Side-chain changes in a minibinder against a CopG family regulator

Target, a CopG family transcriptional regulator from Thermoprotei: MSRNRKTVAIETELVDELSKFAKERGMTLAGYVRTIFSSAIQAEKAGMYPPNLIKEAMDYEVLKKLGFVFIPSAIFLDELQEKEIEEIGINVGRALSEISPNPREVFERYALSLKIAFPRDSSLLLPPVRGNGSKLRKLVISIAKGLGLEVEERGEISIIKLGSSSL

Starting binder, 79 residues: SMKEKLIDAFSALQEALFTGNREEAVAAAEEALDEYENNPDEDEDPEELELAAFPVRIMVAYFKNGGKDWEGTLRRYSR

Here is the predicted structure of the unmutated complex.
């Protein structure tokens, strides 16, 4: 069957980089790009925005290097004291600064994915939460401290400042 | 207090992520939001009330969309 084709203008610098990566993977540029577009269309049909999906996958690869795994949080966190969670979080935050070129962005996307931190005005809002979420909240706040981010308390709500320099 | 109701609603929505008891948590959160939005004369700090309400709105929207497209929900509500 004959295929309809349309031309799209793309910056030369981007195409040159894609050509390099296609070659490294043993693919033609056209084949490499077609595979990416097909995957992106499948993600969109599943209700996922491909650039965000890619960023999240890259973040998870970084977190896997730090020992993160998917588990039911209620089962695992019930075994840890808040002090232990704080120590783990601070260590994760420090390690994240060492292994990621964009540690703050990795942290933010992770925190947002847990649905306990909410973006507002260059900050993350963390309301108090009871039960299973309270220890996850402690973990997120402790990671922020390990990254050197400022944490402000506004009543019972914690506010993590994302505009602060980690220097 | 209205702030406590909003915080309790958020906590219940958060717990529903782990336990799956979503209908009750959403109903309670909608009630708390309706009360907050229809009670302009509350004696509480309006900034603290809005900070407490903002996460509840996002979580309710997420659950009412069938628990789909978290990033899209955040984008709709983020500033």
């Amino acid at each position: 069957m004959s295929r309809n084709r349309k031309t799209v203008a793309i910056e030369t610098e981007l195409v040159d980089e894609l050509s390099k990566f296609a070659k490294e993977r043993g693919m033609t540029l056209a084949g490499y790009v077609r595979t990416i577009f097909s995957s992106a269309i499948q993600a969109e049909k599943a209700g996922m925005y491909p650039p965000n999906l890619i960023k999240e996958a890259m973040d998870y690869e970084v977190l896997k290097k730090l020992g993160f795994v998917f588990i039911p949080s209620a089962i695992f966190l019930d075994e840890l004291q808040e002090k232990e969670i704080e120590e783990i979080g601070i260590n994760v935050g420090r390690a994240l600064s060492e292994i990621s070129p964009n540690p703050r962005e990795v942290f933010e996307r992770y925190a947002l994915s847990l649905k306990i931190a909410f973006p507002r005005d260059s900050s993350l809002l963390l309301p108090p939460v009871r039960g299973n979420g309270s220890k996850l909240r402690k973990l997120v706040i402790s990671i922020a401290k390990g990254l050197g981010l400022e944490v402000e308390e506004r009543g019972e709500i914690s506010i993590i400042k994302l505009g602060s320099s980690s220097l | 207090s209205m702030k406590e109701k909003l915080i309790d609603a958020f906590s219940a929505l958060q717990e529903a992520l782990f336990t799956g008891n979503r209908e009750e948590a959403v109903a309670a959160a909608e009630e708390a939001l309706d009360e907050y939005e229809n009670n302009p004369d509350e004696d509480e700090d309006p900034e603290e009330l809005e900070l407490a309400a903002f996460p509840v709105r996002i979580m309710v929207a997420y659950f009412k969309n069938g628990g789909k497209d978290w990033e899209g929900t955040l984008r709709r509500y983020s500033r």

The binder's first, third and fourth helices meet a stretch of mostly strand and loop on the target. This site offers the nonpolar F118, P119, L125, P127, P128 and V129, along with the charged K115, R120, R130, R154 and E156. All structures and outcomes here come from a computational model and are untested by experiment. Each variant is built on and compared with the reference, the best design so far.

The first variant is S11->T/W70->F. Binder S11 grazes target V129 and R130, while W70 lies against target K115 and F118 and hydrogen-bonds to the L112 backbone. Predicted binding is about the same. T11 packs more closely and bonds to the R130 backbone, while F70 keeps the packing but has no NH to donate. Gain and loss may cancel, and the starting design remains the reference.

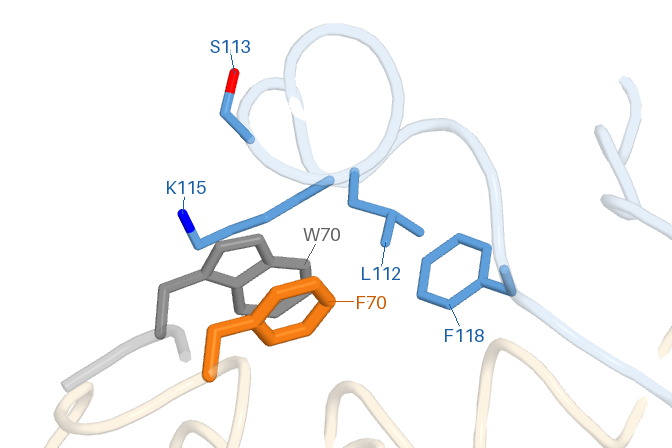
W70->F near target L112, K115 and F118, with the old side chain gray, the new one orange and target residues blue. The close-ups each come from a single predicted structure, whose polar contacts are dashed; the text counts only contacts that most of the models share.

D8->Y/I58->F replaces a salt bridge to target R130 and a contact with target F118. This variant is predicted to bind worse. Y8 only brushes R130, F58 touches both F118 and P119, and binder Q14 loses its bond to the target K115 backbone. The missing charge or the bulkier ring could be responsible.

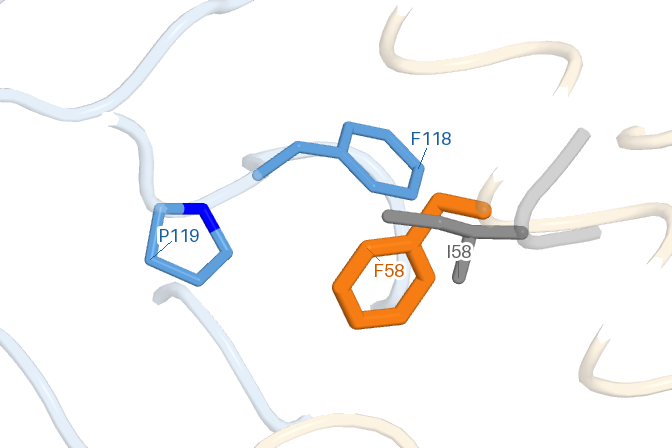
I58->F beside target F118 and P119.

Q14->S shortens the residue that bonds to the target K115 backbone and rests on V129. The prediction hardly moves. Serine makes only glancing contact with V129, so the glutamine's bond seems dispensable here.

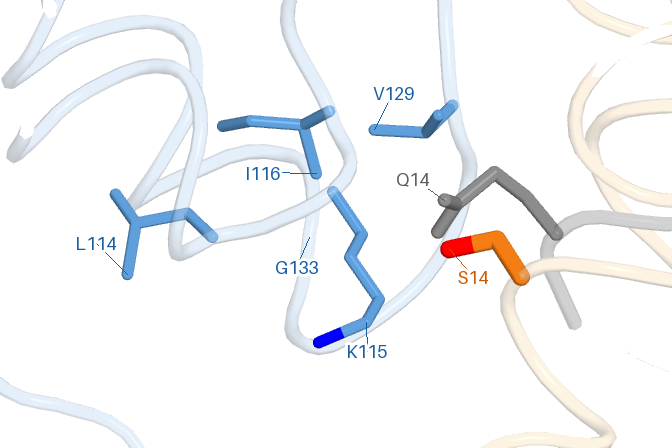
Q14->S near target K115, I116 and V129.

E47->Q alters the binder's salt-bridge partner for target R154. Modelled binding is unchanged. The amide still hydrogen-bonds to the arginine, suggesting that a neutral polar partner is enough.

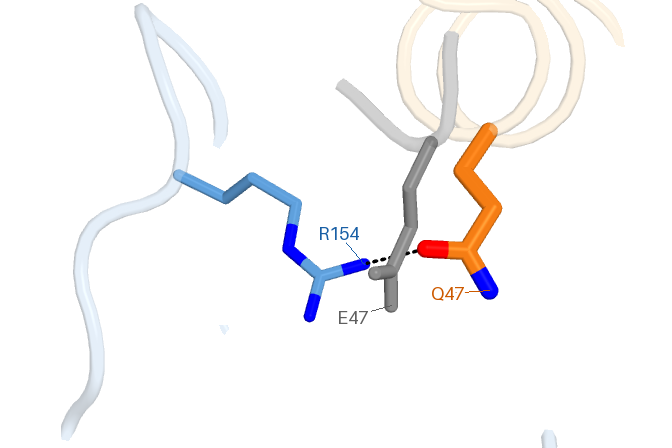
E47->Q beside target R154.

F54->Q removes a ring lying against target F118 and R120. The variant is predicted to bind about as well as the reference. Q54 has no lasting target contact, but binder E47 and L51 now engage R120, which may compensate.

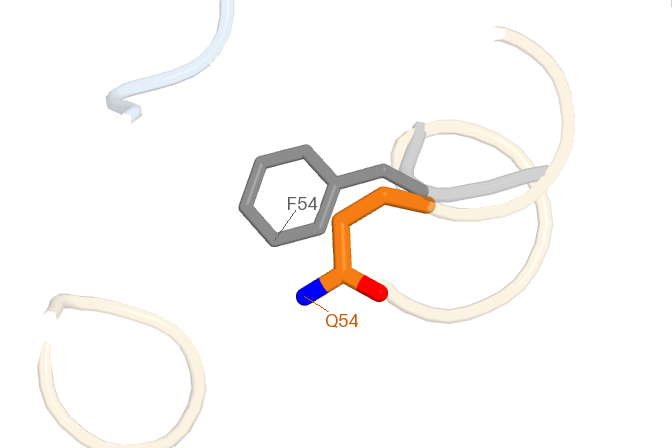
F54->Q, with the old binder overlaid on the new pose and no target residue close enough to draw.

In F10->Y/Q14->N, the old phenylalanine sits on target F118 and P127, and the glutamine reaches the K115 backbone and V129. The pair is predicted to bind better and becomes the reference. Y10 keeps the ring contacts, adds V129 and takes over the bond to K115, while N14 just packs on V129. Anchoring a well-packed ring through its hydroxyl plausibly helps, though neither substitution is tested alone.

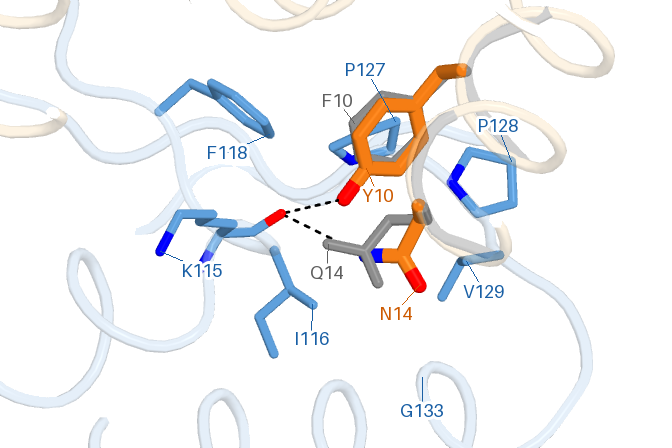
F10->Y/Q14->N near target K115, F118, P127 and V129, with the old binder overlaid on the new pose.

I58->L/W70->D changes a contact with target F118 and the tryptophan spanning target L112, K115 and F118. Predicted binding is worse. L58 still touches F118, but D70 loses touch with the target and the binder shifts, gaining some contacts while its S11 loses a bond to the target R130 backbone. Since phenylalanine was tolerated at 70, losing the large nonpolar surface is a likely cause, although leucine may contribute.

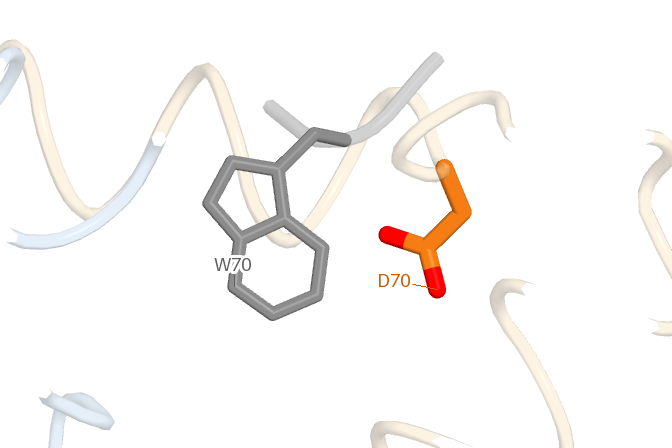
W70->D, with the old binder overlaid on the new pose and no target residue within drawing range.

N14->T/R79->V changes a residue resting on target V129 and the binder's last residue, which has no stable target contact. This one is expected to bind worse. T14 still meets V129 and V79 stays unengaged, so the contacts do not explain the drop.

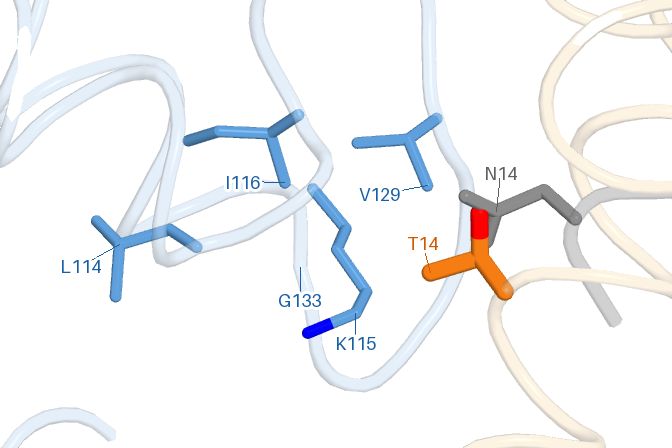
N14->T near target K115, I116 and V129.

E50->P replaces a glutamate that just reaches target R120. There is little predicted difference. P50 makes no consistent contact, while binder E48 gains a bond to the target E156 backbone. The old contact probably contributes little.

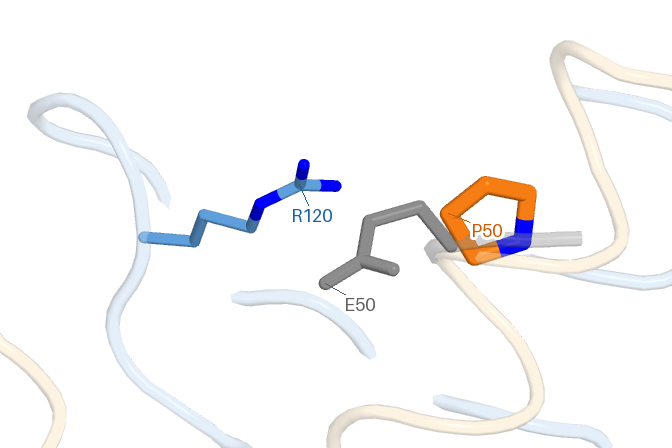
E50->P near target R120.

M59->Q/Y62->M changes the residues packed against target F118 and K115, respectively. The variant is predicted to bind far worse. Q59 merely skims those two residues, and M62 makes no steady contact. The phenyl ring and the lysine's hydrocarbon stem likely need nonpolar cover, but the loss cannot be divided between the substitutions.

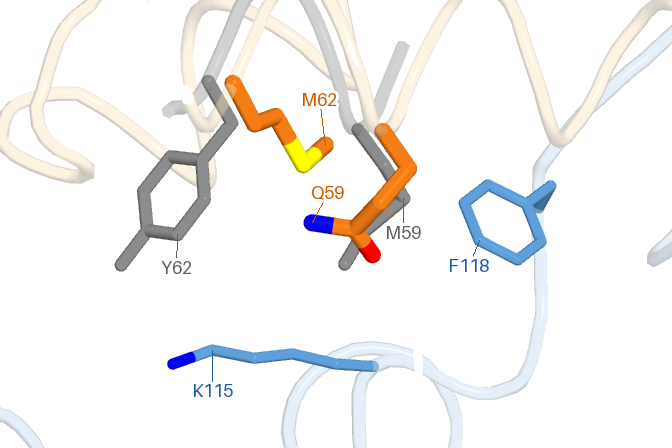
M59->Q/Y62->M near target K115 and F118.

F54->P takes away a ring that, in this reference, touches target F118, P119 and R120. Binding is predicted to stay level. Proline has no persistent target contact, so, as with glutamine, the phenylalanine's packing appears to be worth little by itself.

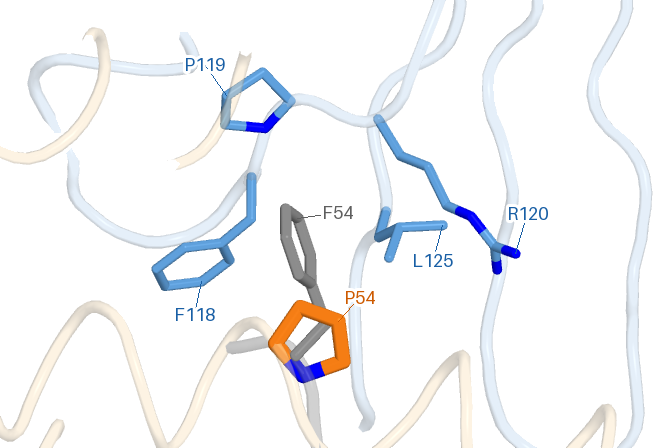
F54->P near target F118, P119 and R120.

N14->R/E50->D changes the contact with target V129 and the faint one with target R120. The modelled result is about even. R14 bonds to the target L114 and K115 backbones and lies on I116, while D50 forms a salt bridge with R120. These polar gains may only repay the cost of displacing water, and the reference stays.

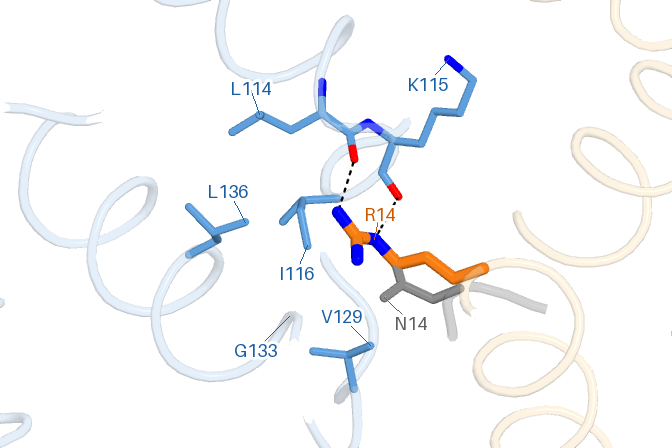
N14->R near target L114, K115, I116 and V129.

A52->M lengthens a side chain that hardly reaches target I157. It is predicted to bind better and becomes the reference. Methionine packs against target P127 and P128, and binder L51 now meets I157. Binder K3 also pairs with target E156, and S11 settles on target R130. The flexible nonpolar chain probably fills space beside the prolines that alanine left empty.

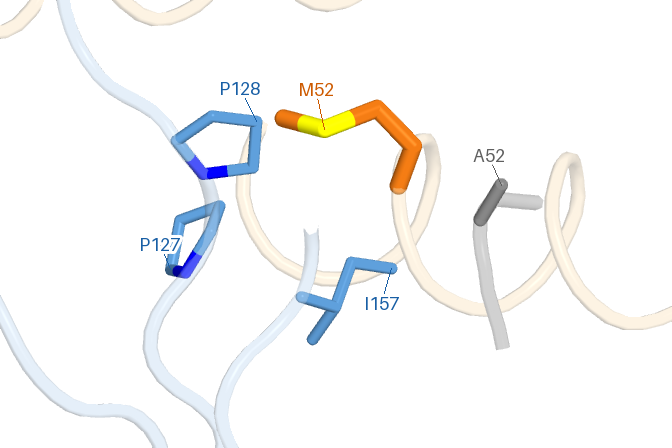
A52->M near target P127, P128 and I157.

F54->Y adds a hydroxyl to the ring on target F118 and R120. Predicted binding is better, making this the new reference. Y54 keeps those contacts, packs on P119 and hydrogen-bonds to its backbone. Binder R79 also forms a salt bridge with target D121, though it comes near the like-charged R120. Since removing the ring cost little, the gain likely comes from the hydroxyl and the adjustments around it.

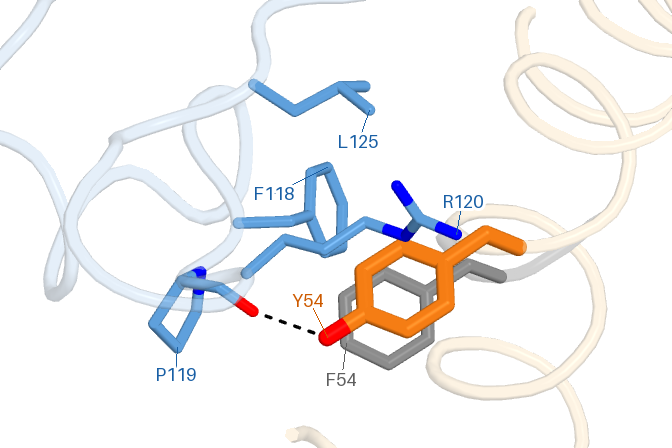
F54->Y near target F118, P119 and R120.

M59->I puts a branched side chain in place of the methionine on target F118. The variant is predicted to bind worse. I59 still touches F118, but binder Y10 loses its bond to the target K115 backbone, and binder R79 leaves target D121 and R120. Branching close to the helix may disturb the fit, so being nonpolar does not seem sufficient here.

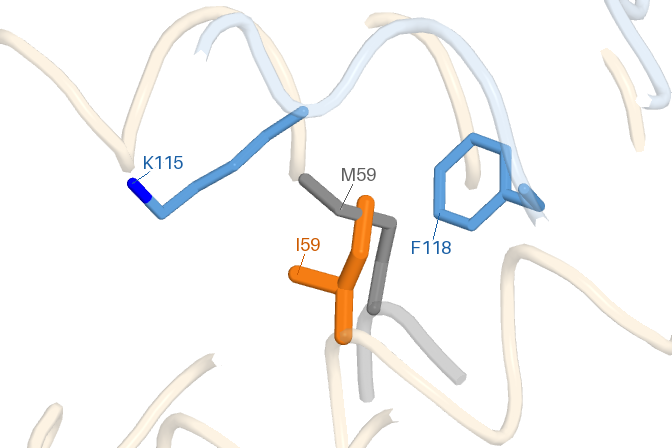
M59->I near target K115 and F118.

The best design carries F10->Y/Q14->N/A52->M/F54->Y and is predicted to bind far better than the start, with a confidently modelled interface.

Final binder: SMKEKLIDAYSALNEALFTGNREEAVAAAEEALDEYENNPDEDEDPEELELMAYPVRIMVAYFKNGGKDWEGTLRRYSR

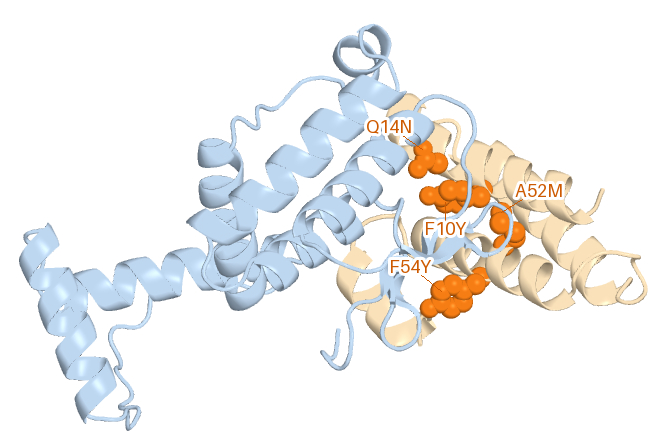
The final complex, with the target pale blue, the binder pale orange and the side chains that differ from the start as orange spheres.

The predictions favor nonpolar cover over target F118 and the stem of K115, supplied by binder Y10, P55, I58, M59, Y62 and W70. Methionine is preferred at binder 59, and large aromatics look safest at 62 and 70, though the evidence for those two comes from paired substitutions. Binder 52 benefits from a long, flexible nonpolar chain against target P127 and P128. Tyrosines at binder 10 and 54 combine packing with hydrogen bonds to the target backbone at K115 and P119.

Binder 47 and 50 are more forgiving, as is 14 in most variants, and extra polar contacts there bring no clear predicted gain. The changes to avoid are branching at 59 and, more tentatively, stripping nonpolar surface from 59, 62 or 70, or pairing the loss of the acid at 8 with a larger residue at 58.